The starting design is an 88-residue minibinder that lays its second helix across surface loops of the target, a seed-plant glutathione peroxidase. Structures and outcomes alike come from computer predictions of the interface, with nothing measured in the lab.

Target: MAAASSATSVHDFTVKDASGKDVDLSVYKGKVLLIVNVASQCGLTNSNYTELSQLYPKYKDQGFEILAFPCNQFGGQEPGTNDEIVQFACTRFKAEYPIFDKVDVNGNNVSPLYKFLKSSKGGFFGDSIKWNFSKFLVDKEGHVVDRYAPTTSPMSIEKDIKKLL

Starting design: GLSPEAKKKIRRIKKNFYRVYRKLQRRLKKVLNDDSLSPAERKKKAKMVLDLMSFAVYLLLEQIAKVINGDDKGYDEDLFDKIFKENQ

The two are predicted to dock like this:
């Protein structure tokens, strides 16, 4: 199997779910994905989780999926365990989409998936992830088609999601 | 040239940024001068404030760029206050 730097699709990656079990992202072939790094203690937390929970039910049965990756690299705003993070998102915001194991999105220990995402679509000031709630839109073939800043609301992405479904 | 409307929005963005940034600077100064913190605790808390300060600068530049490019769809007068609440 080729290294992550030779990958052409998010489907080429394996990540860990909240319990530490491997998830081969090829299971998401044929689905439009919104991939988001999340945090529980950010000023953007309430609005982003609220809108993700509005967006997901509208399109989940049409082949849309949200993949949430907790990350503590920005202001230390996601310090909890995976269980605490999932409990927070599920009970407070009724998150029904998968929340994965906590990852690094920048630096020497960056998730191979995030290294691929960043190399596929750069941001306003370069490739690095700038804060909590950065978003990547991925088509049914696993190609990264767009990237959105932390300040871009999930509902503002709805038009772009519909175009890919 | 920028329109008068764009110039006004940019002045508002800068005002909101400096209000938040000065609060963060004071918070950083308090952390650095807090003799009750261990060196490790001080370093950790200072890093959290520095992260917030770095993001505030990113927001300043992003919001100005949106106004210059005519994309004021995401303009939110309260954005800095929402993101930089004192309990973080």
């Amino acid at each position: 199997m080729a290294a992550a730097s030779s990958a052409t699709s998010v489907h080429d990656f394996t990540v860990k779910d909240a319990s530490g079990k491997d998830v081969d992202l090829s299971v998401y072939k044929g689905k439009v994905l919104l991939i988001v790094n999340v945090a529980s203690q950010c000023g953007l937390t309430n609005s982003n989780y609220t809108e993700l929970s509005q967006l997901y039910p509208k399109y989940k049965d049409q082949g849309f999926e949200i993949l949430a990756f907790p990350c503590n690299q920005f202001g230390g705003q996601e310090p909890g365990t995976n269980d605490e993070i999932v409990q927070f998102a599920c009970t407070r915001f009724k998150a029904e989409y998968p929340i994965f194991d906590k990852v690094d999105v920048n630096g020497n220990n960056v998730s191979p998936l995030y290294k691929f995402l960043k190399s596929s679509k750069g941001g306003f000031f370069g490739d690095s992830i700038k804060w909590n709630f950065s978003k990547f839109l991925v088509d049914k073939e696993g190609h990264v088609v767009d990237r959105y800043a932390p300040t871009t609301s999930p509902m503002s992405i709805e038009k772009d999601i519909k175009k890919l479904l | 040239g920028l329109s008068p409307e764009a110039k006004k929005k940019i002045r508002r963005i800068k005002k909101n940024f400096y209000r938040v940034y000065r609060k963060l600077q004071r918070r950083l100064k308090k952390v650095l001068n807090d003799d009750s913190l261990s060196p490790a605790e001080r370093k950790k808390k200072a890093k959290m404030v520095l992260d917030l300060m770095s993001f505030a600068v990113y927001l300043l530049l992003e919001q100005i760029a949106k106004v210059i490019n005519g994309d004021d769809k995401g303009y939110d007068e309260d954005l800095f206050d929402k993101i930089f609440k004192e309990n973080q």

Along that helix, binder D51, L52 and F55 gather around target W131, while Y58, L61 and A65 cover target F124 and F125. The third helix reaches target L44 and T151. Each design is made from the parent, the best so far.

The first design is F55L/E62H. Binder F55 rests on target W131 and P150, and E62 hydrogen-bonds to target T151. Once these replacements are made, the predicted interaction is severely undermined. No reliable pose emerges, perhaps because leucine cannot match a ring's broad contact with tryptophan and proline, though E62H may share the blame.

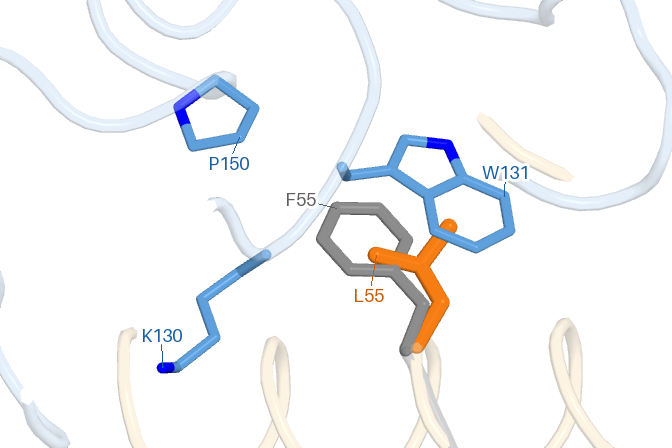
F55L laid onto the parent's pose, with the old side chain gray, the new one orange and target K130, W131 and P150 blue. In every panel, a dashed line is a polar contact in that particular model; the text follows the consensus of the predictions, so the two can differ.

F55M/E62M puts methionine at the same two contacts. Relative to the parent, it makes the modelled interaction much weaker. The binder's placement is uncertain, suggesting that flexible hydrophobic chains cannot stand in for both the ring and the acid.

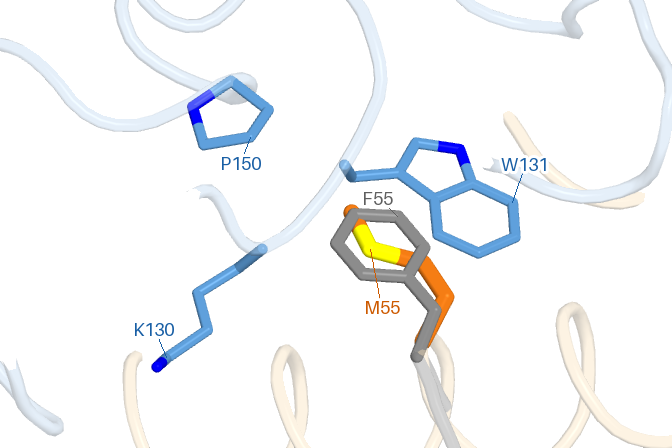
F55M beside target K130, W131 and P150.

Y58F/L61K changes two binder residues lying against target F125, with Y58 also meeting target K130. In the prediction, this variant seems to bind less strongly than the parent. It sits differently, with F58 against target G43, L44 and W131 and K61 lacking a lasting contact. A charged lysine probably suits the phenylalanine surface poorly.

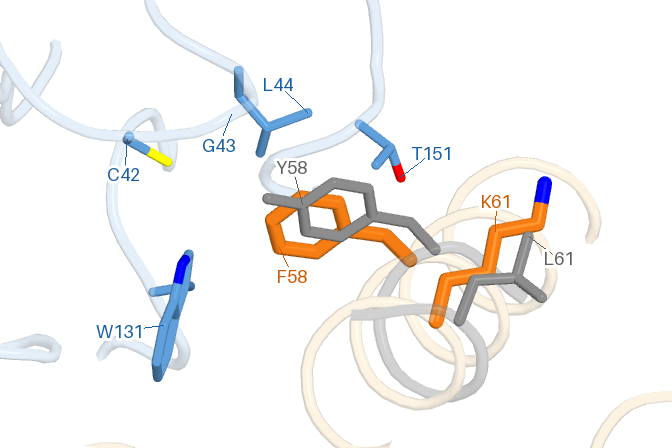
Y58F/L61K with the old binder laid onto the new pose, near target C42, G43, L44, W131 and T151.

F55D/K66E replaces the ring on target W131 and P150 and a lysine that grazes target T151. One would expect this variant to bind far more weakly than the parent. It has no dependable pose, plausibly because burying a carboxylate against nonpolar rings is costly.

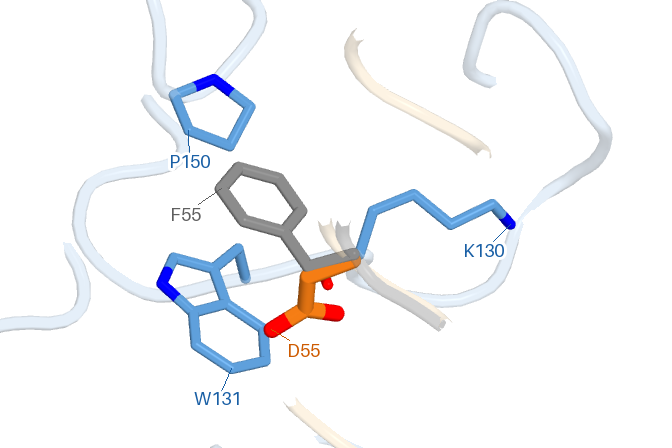
F55D laid onto the parent's pose, with target K130, W131 and P150.

In L52D/Y58L/A65F, the outgoing leucine touches target W131, the tyrosine target F125 and K130, and the alanine target F124. With these replacements, the computed interaction is greatly weakened. No clear docking remains; losing the tyrosine ring or crowding the alanine's site could each be responsible.

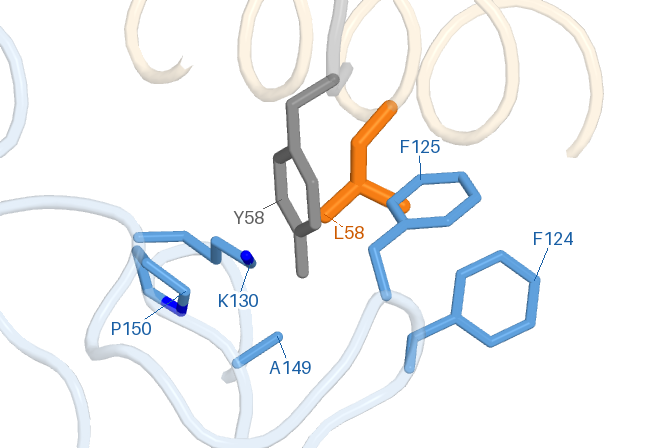
Y58L among target F124, F125, K130, A149 and P150.

M48N/F55Y alters the methionine on target G75 and the phenylalanine on target W131 and P150. Relative to the parent, it makes the predicted interaction stronger, and it becomes the new parent. N48 stays on target G75, Y55 lies against target K130 and W131, and binder E62 loses its hydrogen bond to target T151. Tyrosine keeps the ring, and a small amide may suit the glycine loop's exposed backbone, but neither replacement is tested alone.

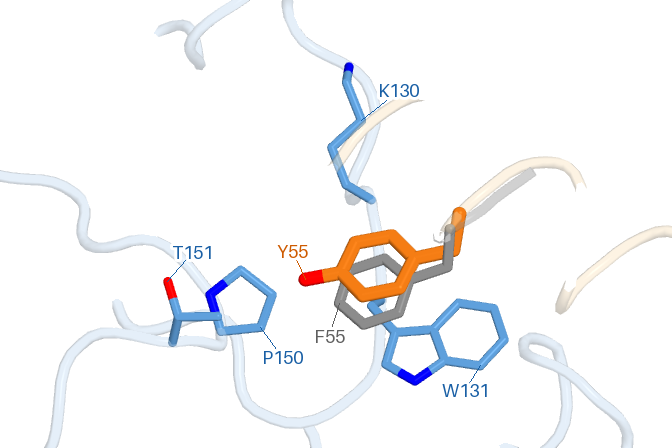
F55Y with target K130, W131, P150 and T151.

L52W/L61F/K85R enlarges the leucines on target W131 and F125 and swaps a lysine that brushes target G43. This variant is predicted to bind much less strongly than the parent. No convincing pose is found, possibly because the leucine sites lack room for rings.

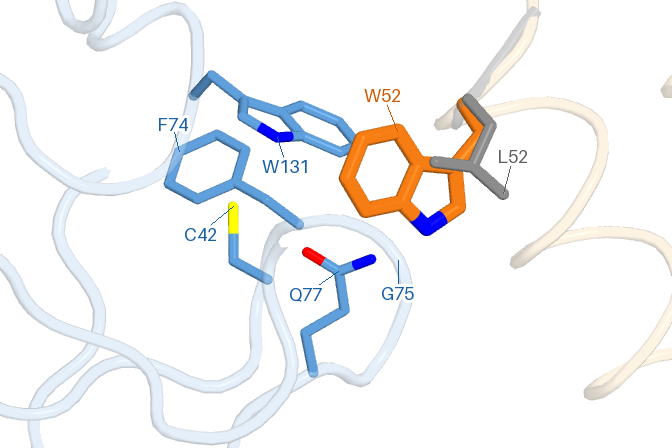
L52W laid onto the parent's pose, near target C42, F74, G75, Q77 and W131.

L79T/K82M falls in the binder's third helix, where L79 leans on target T151 and K82 skims target G43. One would expect far weaker binding than the parent's. M82 settles against target G43 and L44, but T79 hardly reaches target T151, and binder D51 stops packing against target G75. The methionine's contacts apparently do not repay those losses.

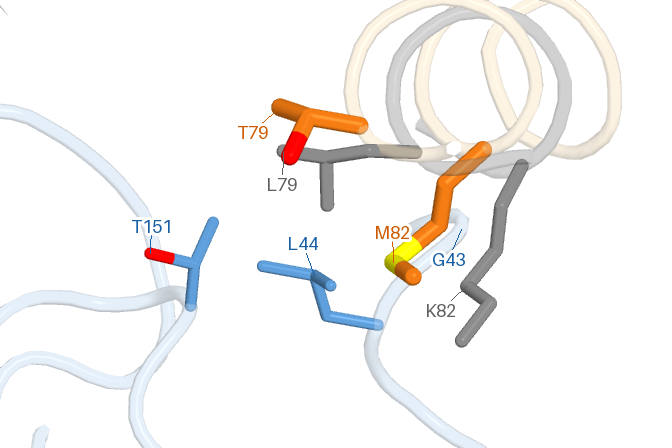
L79T/K82M beside target G43, L44 and T151.

E62R/K85L reverses the charge of the glutamate now resting on target F124 and replaces the lysine near target G43. Once it is made, the modelled interaction is badly undermined. R62 still meets target F124, and L85 has no regular partner. The contacts do little to explain so large a drop.

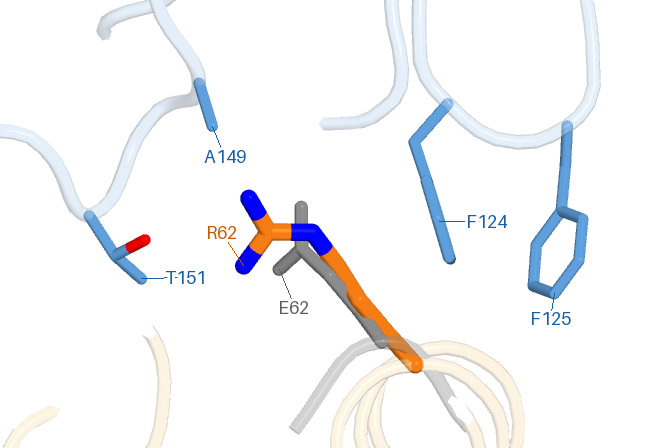
E62R with target F124, F125, A149 and T151.

N48R/D51T/Y55F changes the binder residues covering target G75, K130 and W131, including the aspartate that hydrogen-bonds to the glycine's backbone. Relative to the parent, it makes the computed interaction far weaker. T51 keeps the packing without that bond, R48 only grazes target Q41 and G75, and F55 touches just target W131. Binder Y58 and E62 leave target F124, and E62 regains its bond to target T151. The missing backbone bond is one plausible cause.

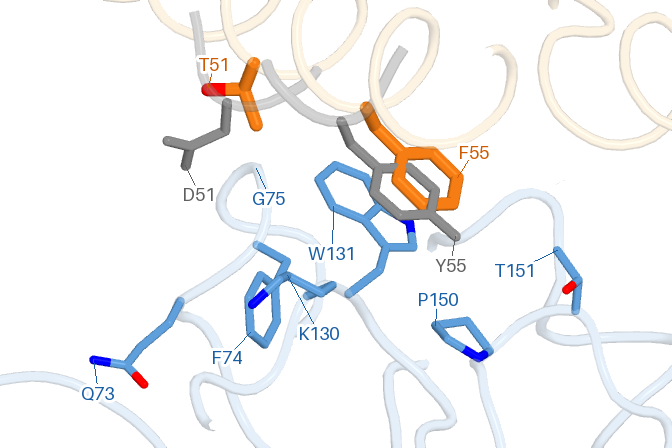
D51T/Y55F among target Q73, F74, G75, K130, W131, P150 and T151.

N48Q/E62F/K85Q replaces residues touching target G75, F124 and, faintly, G43. By prediction, this variant seems to bind far less strongly than the parent. Its position on the target is unresolved, so contacts offer no explanation, though the lost glutamate may matter.

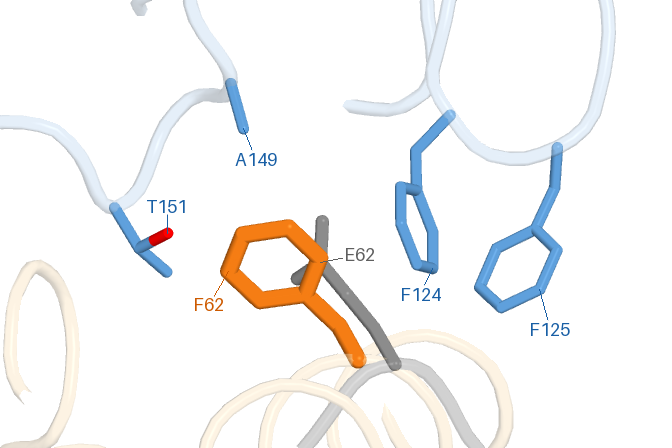
E62F beside target F124, F125, A149 and T151.

N48L/Y55S exchanges the amide on target G75 and the ring on target K130 and W131. One would expect it to bind much more weakly than the parent. The binder shifts: S55 hydrogen-bonds to the backbone of target K130 and touches target W131, while binder K73 and I83 reach target S156 and W131, respectively. L48 has no stable contact, and D51 loses its hold on target G75 and W131. The ring may be needed to keep the helix seated.

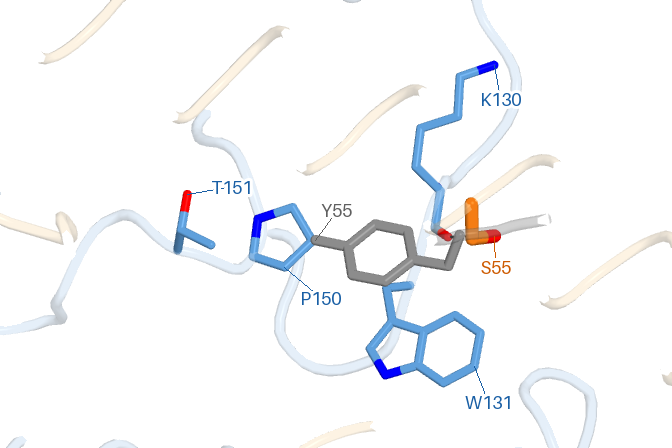
Y55S with target K130, W131, P150 and T151.

E62Q/K82D neutralizes the glutamate on target F124 and reverses the charge of a lysine just reaching target G43. With both in place, the predicted interaction is sharply weakened. There is no trustworthy pose. Glutamine nearly preserves glutamate's shape, so charge may be at issue, at either position.

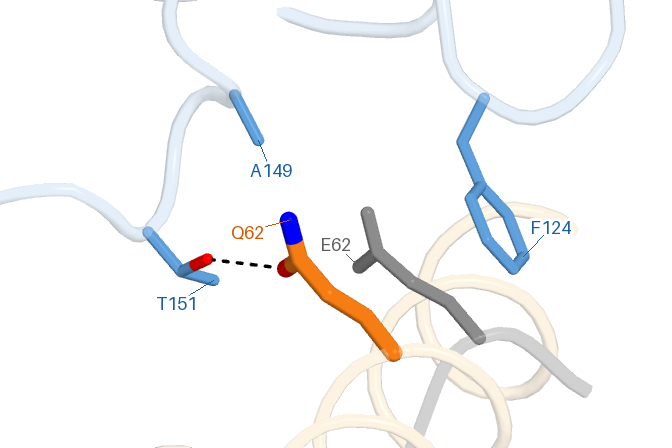
E62Q near target F124, A149 and T151.

K30R/E77D makes conservative replacements in the binder's first helix and a loop, where neither residue consistently touches the target. Relative to the parent, it makes the modelled interaction stronger, and both are carried forward. Neither new residue forms a lasting contact, so the interface does not explain the gain.

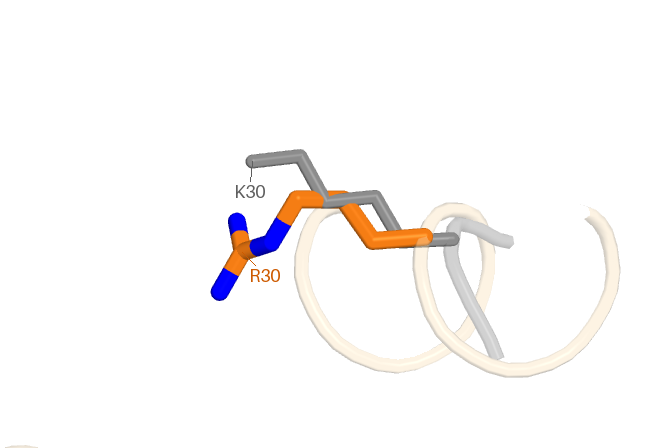
K30R, with no target residue close enough to draw.

L52E/L61I/I83V changes binder residues resting on target W131, F125 and L44, respectively. This variant is predicted to bind more strongly than the parent, and all three replacements are kept. Each retains its partner, and binder Y55 adds contact with target P150. The reshaped side chains may let the helices settle better, and glutamate may be long enough to lie along the tryptophan with its charge exposed, but the contributions cannot be separated.

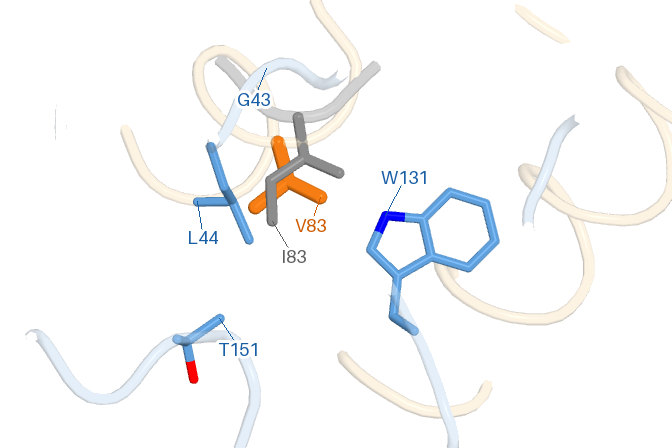
I83V beside target G43, L44, W131 and T151.

The best design overall carries K30R/M48N/L52E/F55Y/L61I/E77D/I83V. Its interface is confidently modelled, and it is predicted to bind far more strongly than the start.

Final design: GLSPEAKKKIRRIKKNFYRVYRKLQRRLKRVLNDDSLSPAERKKKAKNVLDEMSYAVYLLIEQIAKVINGDDKGYDDDLFDKVFKENQ

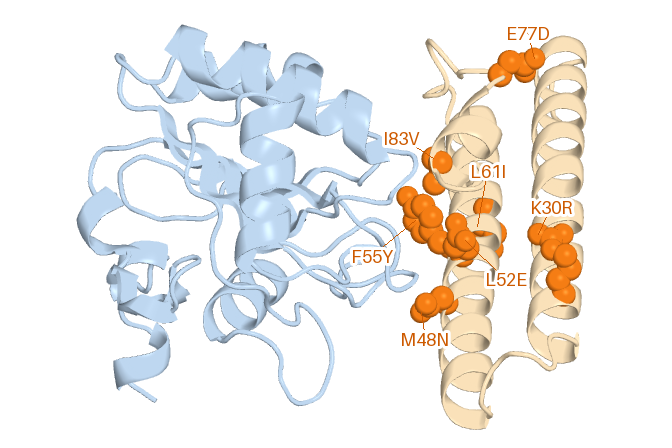
The whole final complex, with the target pale blue, the binder pale orange and side chains that differ from the start as orange spheres.

The predictions favor a helix anchored around target W131, with an aromatic ring at binder position 55, where tyrosine also spans target K130 and P150. Short polar side chains suit the glycine loop: binder D51 and N48 hydrogen-bond to the backbones of target G75 and G76, respectively. Beside them, binder position 52 accepts leucine or glutamate. Target F124 and F125 are best covered by binder Y58, an aliphatic residue at 61, E62 and the small A65, while binder L79 and V83 give hydrophobic support on target T151 and L44.

The predictions disfavor designs that remove the ring at binder position 55, give up the backbone bond from D51, put bulky rings at 52, 61 or 65, place lysine at 61, or replace Y58, E62 or L79. Every replacement comes with others, so these preferences are inferences from combinations.